User: The target is a PaaI family thioesterase from an Alphaproteobacteria bacterium, and the binder is an antibody Fv.

Target sequence: MSDAKNTNVPADFPAAFEISDPIDPLETLTGPFYMRTGGPIGEIYLLAEAKHCNTGGSIHGGLLMTMADMALCAACRDGLEGERAITVSLNSEFLSAGFEGDFIVAKAELTRRGRSMAFARCLITAGEKSILSASAVTKRVPRT

Starting Fv: VH: EVQLVESGGGLVQPGGSLRLSCAASGFTLSLYPIHWVRQAPGKGLEWVAAINDALRLIYYADSVKGRFTISADTSKNTAYLQMNSLRAEDTAVYYCSRQGKNGGLIVWGQGTLVTVSS VL: DIQMTQSPSSLSASVGDRVTITCRASQDISNYLAWYQQKPGKAPKLLIYSASTLHSGVPSRFSGSRSGTDFTLTISSLQPEDFATYYCQQGYKWPVTFGQGTKVEIK

Folding the sequences together gives this model.
């Protein structure tokens, strides 16, 4: 049985955790990713497990970029029913290592929304430690 | 196809123990918030406990804390409520439910009756 | 804990009546408010989530609304199958909490 005291998940973390129904098989494979009820669009949460790590025990950079892409795209399409956001570019800097057991948080914010493109920035943290920063350009596309 | 089925209810004497099961089908139980909610005869709904096994989060109502233990077994896709030191006021139908992304309890089982009396 | 104050505790109505049930949260819960219908001997059935969104298969005579921390369930024209007990529930924070219920009875 799990005990919240044995993880970095805050004890008072809001209870309405939402795993999105799989929209993308990759998210299902690499998750589980969570959102907080009442939280900002573009906030994504993950409790890091062994499957998220490389053989050296640190969180795989590809996993972090997957998480950043999800958060950035969510921020870019916020308030836009009927649209998808397609990643055109994603640039990241790996700031420090994360490890198994870390509760990591991706927070993305829209920086600009144009007619055909949107721009966002994202920071991924473990507690107060910053582990990845990213920016993205997305294309605005009708949802089909 | 998404279902929850409770089992394990019955008659038990005060001070006794009972383990309830909540079997899930159509989804991976350990990834979602799972709740136990009870309803005493003729009374309203009372929240009992919750687990998000993937996030290792567990919460209990004050009325059951220290006596009840919620858990999940991923290999059986089943949540459990171990009830110890049972009291007459624990008499109720016990439901398990899955919380959805909107905070609502979307999936409910049919319930299992627990009666605590001498 | 977030308290949900539901009123009335019971009401009597005739088929065809407009019925309104209210629920007040003790703090802001955004739109994370659900409404349930429960008939004797049955599990609760979700009617409305996100304060105003009808769950799949729920008749359009049911509607929900929000004004700040005040939430309303309305049945526009009561039908014989609508005589039941109704509960509100906040899903914003754990522990999730329920109103005490409103029993809707035939007049």
């Amino acid at each position: 049985m799990s005990d919240a005291k044995n993880t970095n998940v805050p004890a008072d973390f809001p209870a309405a955790f939402e795993i999105s129904d799989p929209i993308d098989p990759l998210e299902t494979l690499t998750g589980p990713f969570y959102m907080r009820t009442g939280g900002p669009i573009g906030e994504i949460y993950l409790l890091a497990e062994a499957k998220h790590c490389n053989t050296g025990g640190s969180i795989h950079g590809g996993l972090l970029m997957t998480m950043a892409d999800m958060a950035l795209c969510a921020a870019c399409r916020d308030g836009l029913e009927g649209e998808r956001a397609i990643t055109v570019s994603l640039n990241s800097e790996f700031l420090s290592a994360g490890f198994e057991g870390d509760f990591i948080v991706a927070k993305a914010e829209l920086t600009r929304r144009g007619r055909s493109m949107a721009f966002a920035r994202c920071l991924i943290t473990a507690g107060e430690k910053s582990i990845l920063s990213a920016s993205a350009v997305t294309k605005r596309v009708p949802r089909t | 196809e998404v279902q929850l089925v409770e089992s394990g209810g019955g008659l038990v004497q005060p001070g006794g123990s009972l383990r309830l099961s909540c079997a899930a089908s159509g989804f991976t139980l350990s990834l979602y918030p799972i709740h136990w909610v009870r309803q005493a005869p003729g009374k309203g709904l009372e929240w009992v406990a919750a687990i998000n096994d993937a996030l290792r989060l567990i919460y209990y109502a004050d009325s059951v804390k220290g006596r009840f233990t919620i858990s999940a077994d991923t290999s059986k896709n089943t949540a459990y409520l171990q009830m110890n030191s049972l009291r007459a006021e624990d008499t109720a139908v016990y439901y398990c439910s899955r919380q959805g992304k909107n905070g609502g309890l979307i999936v409910w089982g049919q319930g299992t009756l627990v009666t605590v009396s001498s | 804990d977030i308290q949900m104050t539901q009123s009335p505790s019971s009401l009597s109505a005739s088929v065809g009546d407009r019925v309104t049930i209210t629920c007040r949260a003790s703090q802001d819960i955004s739109n994370y408010l659900a409404w349930y219908q429960q008939k004797p001997g049955k599990a609760p059935k979700l009617l409305i989530y996100s304060a105003s969104t009808l769950h799949s298969g729920v008749p359009s005579r049911f509607s929900g609304s929000r004004s700040g921390t005040d939430f309303t369930l309305t049945i526009s024209s009561l039908q014989p199958e609508d005589f039941a007990t109704y509960y509100c529930q906040q899903g914003y924070k754990w522990p999730v909490t329920f109103g005490q219920g409103t029993k809707v009875e035939i007049k």

Where is the site?

Expert: The Fv sits on strands carrying F17, I19, Y34 and L47, and on neighbouring loops around V9, A15 and G38. Target residues have no prefix, while H: and L: mark the heavy and light chains, each numbered sequentially. All structures and binding outcomes here are predicted rather than measured.

User: H:A54 in CDR-H2 rests on Y34, and H:N102 in CDR-H3 has no steady contact. How do H:A54Q and H:N102R together alter the interaction?

Expert: The predicted interaction is diminished. The mutant has no reliable pose, so contacts cannot explain the loss. Both side chains grow, but either could be responsible.

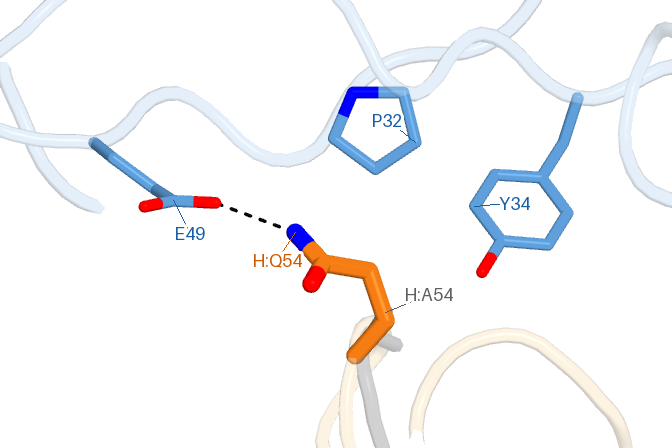
H:A54Q near P32, Y34 and E49, with the old side chain gray, the new one orange and target residues blue. Dashes in these pictures mark polar contacts in a single prediction; the text follows the consensus of the predictions, so the two can differ.

User: H:Y32 in CDR-H1 lies against I19, and H:L57 in CDR-H2 against V9 and F17. What is the net effect of H:Y32I with H:L57V?

Expert: No net effect is predicted. H:I32 only grazes I19, and H:V57 trades F17 for P14. Elsewhere, H:I58 gains a backbone hydrogen bond with A4, H:K65 pairs with D3, and L:Y32 meets A16, perhaps offsetting the lost packing. The starting design remains the running best.

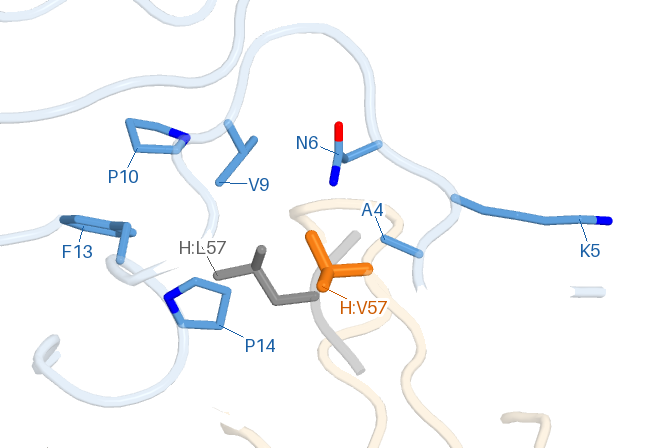
H:L57V with V9, F13 and P14.

User: H:R56 in CDR-H2 leans on L47. What is your estimate for H:R56H combined with H:N102I, at that unengaged CDR-H3 position?

Expert: It weakens binding greatly, by this estimate, and no dependable pose emerges. Histidine may lack the reach to cover L47. However, both mutants that replace H:N102 fare badly, so that asparagine may matter too.

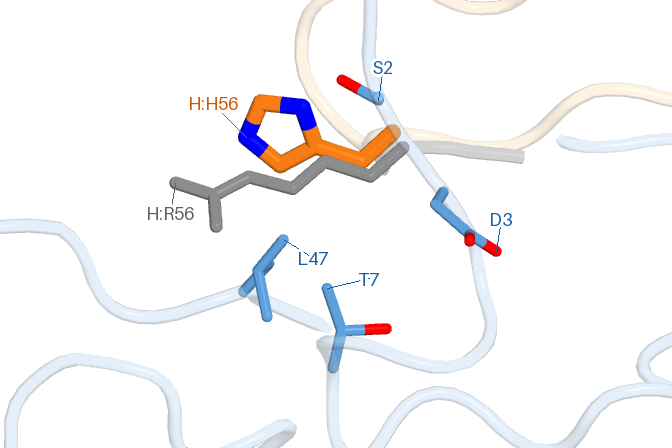
H:R56H overlaid on the earlier pose, near D3, T7 and L47.

User: H:L55 in CDR-H2 contacts F17 and Y34, while H:L57 contacts V9 and F17. Is binding better after H:L55F and H:L57T, or not?

Expert: It is predicted to be far worse, with no trustworthy pose. Phenylalanine might crowd the aromatic patch, and threonine puts a hydroxyl among nonpolar neighbours. Their effects cannot be separated.

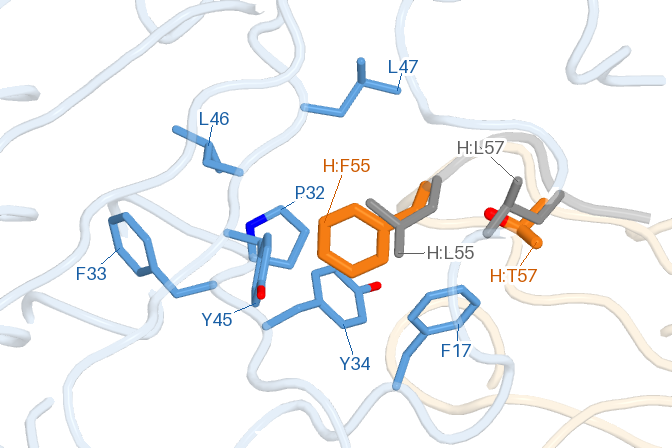
H:L55F and H:L57T overlaid on the earlier pose, near F17, Y34, L46 and L47.

User: H:L31 in CDR-H1 touches I19 and P32 and makes a backbone hydrogen bond to Y34, the residue under H:A54. Gain, loss or no change from H:L31Y with H:A54D?

Expert: A large predicted loss, and the binder cannot be placed with confidence. Tyrosine may be too bulky for the leucine's space, or aspartate may be repelled by nearby E49.

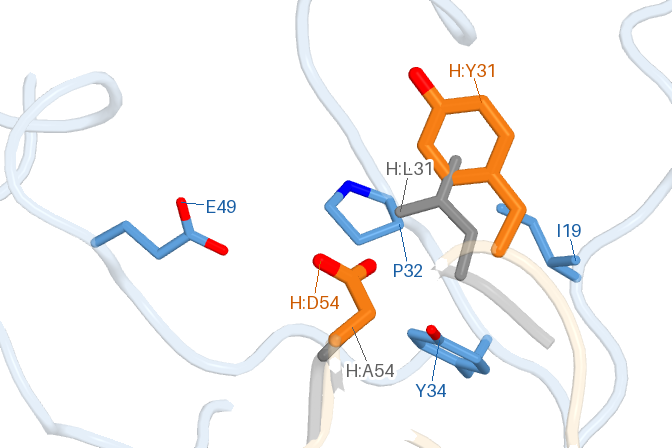
H:L31Y and H:A54D overlaid on the earlier pose, near I19, P32, Y34 and E49.

User: H:S30 in CDR-H1 only brushes Y34. If we make H:S30R, do we lose affinity?

Expert: No, we are predicted to gain it. H:R30 forms a salt bridge with E49, the likely reason, since serine offers neither the length nor the charge. H:L57 also picks up P14, while H:Y59 loses its hydrogen bond to the A11 backbone. This mutant becomes the running best.

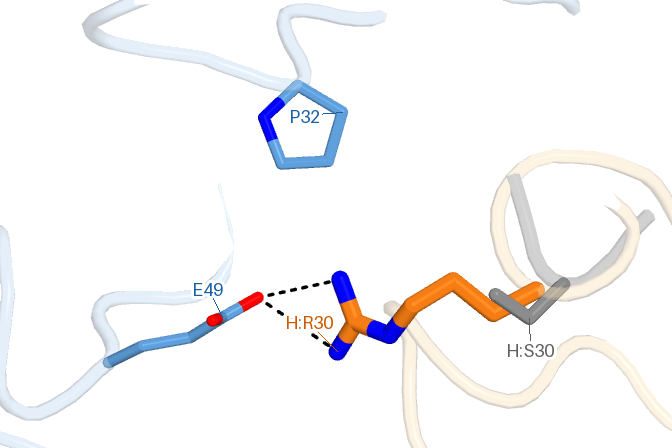
H:S30R with P32 and E49.

User: H:Y59 in CDR-H2 now rests on S2. How does H:Y59N alter the interaction?

Expert: It leaves the predicted strength about the same, although the pose shifts. H:N59 scarcely reaches M1. H:N102 gains a backbone hydrogen bond to E18, L:W94 meets F13, and L:V96 meets P14. In exchange, H:L57 leaves P14, and H:Q99 and L:W94 lose contacts with A15. The tyrosine seems dispensable, but the mutation is not kept.

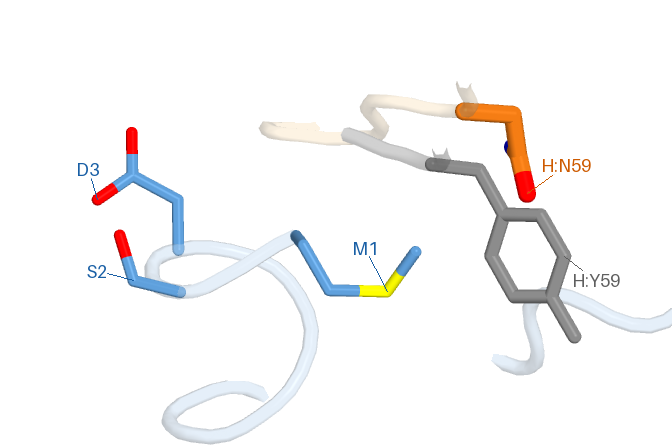
H:Y59N with M1, S2 and D3.

User: H:L31 still holds I19, P32 and Y34, while H:N52 in CDR-H2 hardly touches Y34. What is the net effect of H:L31I plus H:N52V?

Expert: A net gain in predicted binding, making this the running best. H:I31 keeps the leucine's contacts, and H:V52 settles against F17. H:L57 moves from P14 to F13, H:Q99 bonds to the F17 backbone, and L:G91 pairs with the A16 backbone. Valine plausibly suits an aromatic surface better than a polar amide does, though this mutant does not isolate it.

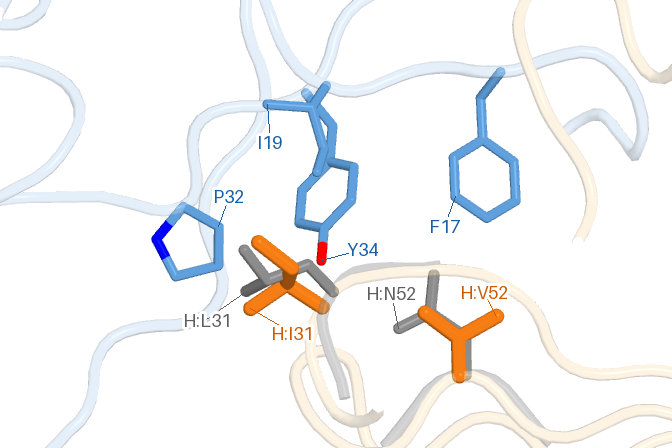
H:L31I and H:N52V with F17, I19, P32 and Y34.

User: H:A54 now has only glancing contact with P32, Y34, L47 and E49. Would H:A54Q alone strengthen, weaken or preserve binding?

Expert: It preserves it, by this estimate, and is not carried forward. H:Q54 lies against P32 and Y34 and hydrogen bonds to E49, while H:L57 gains F103 and L:Y32 gains G38. But H:R30 loses its salt bridge and H:I31 slips off P32, so glutamine appears to take over its neighbours' partners. Its tolerance here casts suspicion on H:N102R in the first mutant, although the background differs.

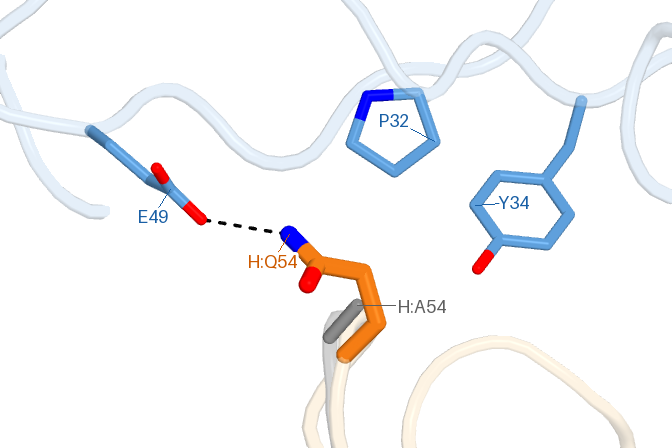
H:A54Q with P32, Y34 and E49.

User: H:I31 contacts I19, P32 and Y34, and L:K93 in CDR-L3 just skims A15. Is binding better after H:I31L and L:K93M, or not?

Expert: Better, yes, in the prediction, and both mutations enter the running best. The restored H:L31 makes the same contacts, and L:M93 still only skims A15. The additions lie in CDR-H2: H:A54 on Y34, H:L55 on L46 and H:L57 on F103. That loop may be seated more snugly, but the contacts do not show which mutation causes this.

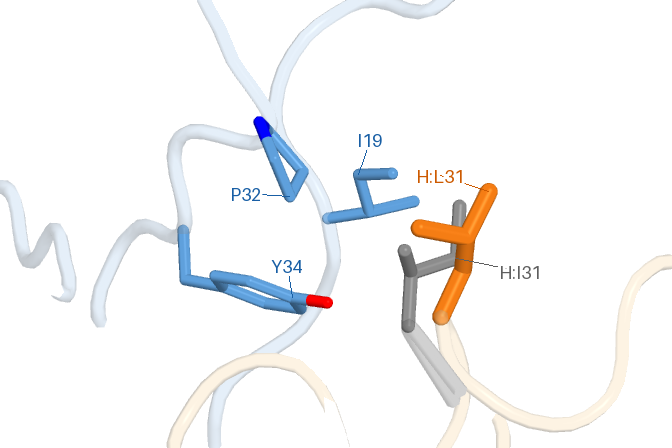
H:I31L with I19, P32 and Y34.

User: H:L55 now sits among F17, Y34, L46 and F103. Gain, loss or no change from H:L55E?

Expert: A large predicted loss, leaving no credible pose. As a lone mutation, it pins the effect on this position. Burying a carboxylate among these residues probably costs it its water without supplying a compensating charge.

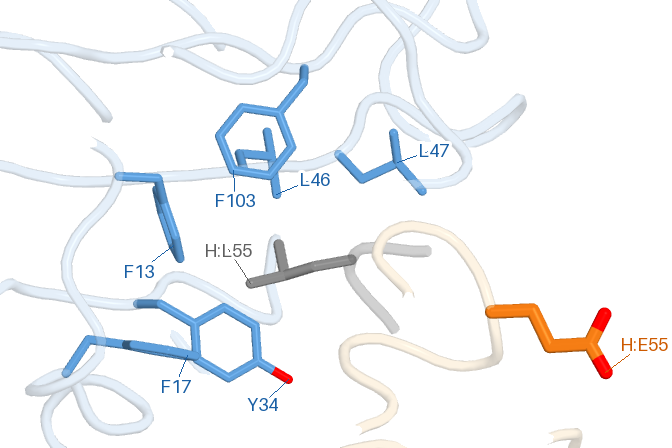
H:L55E overlaid on the earlier pose, near F17, Y34, L46 and F103.

User: H:A54 rests on Y34, and L:G91 in CDR-L3 shares a backbone hydrogen bond with A16. If we make H:A54Q and L:G91A, do we lose affinity?

Expert: No, predicted affinity holds, and the running best stands. L:A91 retains the bond, which needs no side chain, and L:Y32 adds G39. H:Q54 again touches P32 and Y34 and bonds to E49, while the H:R30 salt bridge and the contact of H:L55 with L46 disappear. It looks like an even trade.

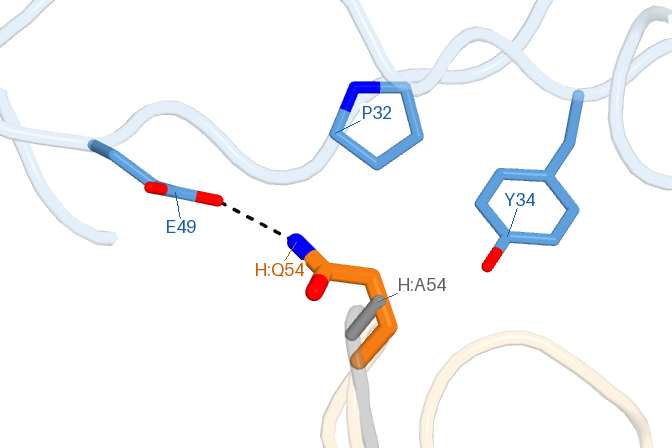
H:A54Q beside P32, Y34 and E49.

User: In CDR-L3, L:Y92 bonds backbone to backbone with A15, which L:M93 lightly touches. How do L:Y92D and L:M93K alter the interaction?

Expert: The predicted interaction is essentially unaltered, so neither is kept. L:D92 preserves the backbone bond and adds a salt bridge with R36, while L:K93 stays marginal. H:K65 loses its salt bridge with D3 and H:L55 loses L46, which may cancel the benefit.

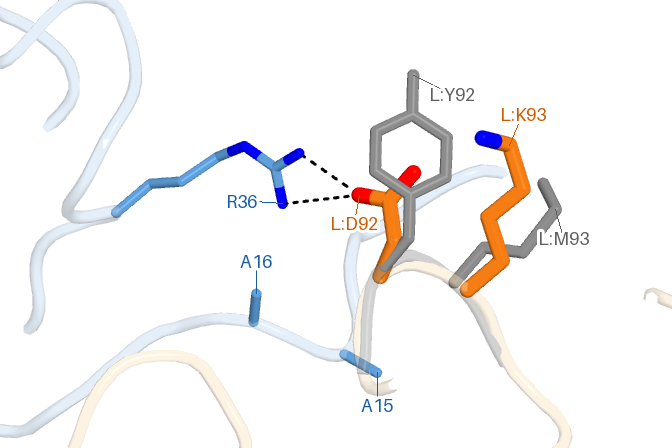
L:Y92D and L:M93K with A15, A16 and R36.

User: With H:A54 on Y34 and L:M93 at the fringe of A15, what is the net effect of H:A54Q with L:M93K?

Expert: No net effect is predicted. H:Q54 once more meets P32, Y34 and E49, at the expense of the H:R30 salt bridge and the H:L55 contact with L46. L:K93 remains peripheral. Two mutants now restore lysine without evident cost, suggesting that methionine is not essential. The running best is unchanged.

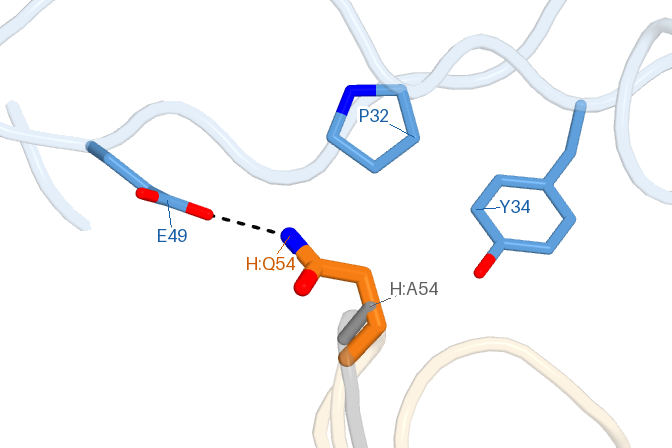
H:A54Q next to P32, Y34 and E49.

User: Which design is best overall, and what does this target want?

Expert: The best carries H:S30R, H:N52V and L:K93M, with H:L31 back as it began. It is predicted to bind far better than the start, with a confidently modelled interface.

Final Fv: VH: EVQLVESGGGLVQPGGSLRLSCAASGFTLRLYPIHWVRQAPGKGLEWVAAIVDALRLIYYADSVKGRFTISADTSKNTAYLQMNSLRAEDTAVYYCSRQGKNGGLIVWGQGTLVTVSS VL: DIQMTQSPSSLSASVGDRVTITCRASQDISNYLAWYQQKPGKAPKLLIYSASTLHSGVPSRFSGSRSGTDFTLTISSLQPEDFATYYCQQGYMWPVTFGQGTKVEIK

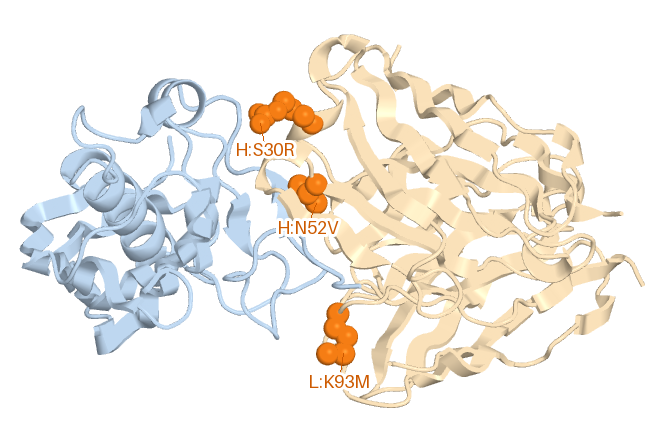
The whole final complex, with the target pale blue, the binder pale orange and side chains that differ from the start as orange spheres.

The predictions favor an aliphatic CDR-H2 core: H:V52 on F17 and Y34, H:L55 on those two plus L46 and F103, and H:L57 on V9, F13 and F103. Beside it, leucine or isoleucine at H:31 covers I19 and P32. E49 favors a long partner such as H:R30, and glutamine at H:54 replaces that interaction without adding to it.

The light chain holds the backbone of the target's loops, through L:Y32 at T37 to G39 and CDR-L3 at P14 to A16. The side chains tried at L:91 to L:93 are tolerated, as is asparagine at H:59.

Above all, the predictions argue against glutamate in place of H:L55. They also favor keeping H:R56 on L47 and H:N102, which now bonds to T37, and avoiding aromatics at H:31 or H:55, aspartate at H:54 and threonine at H:57, though these cautions rest only on paired mutations.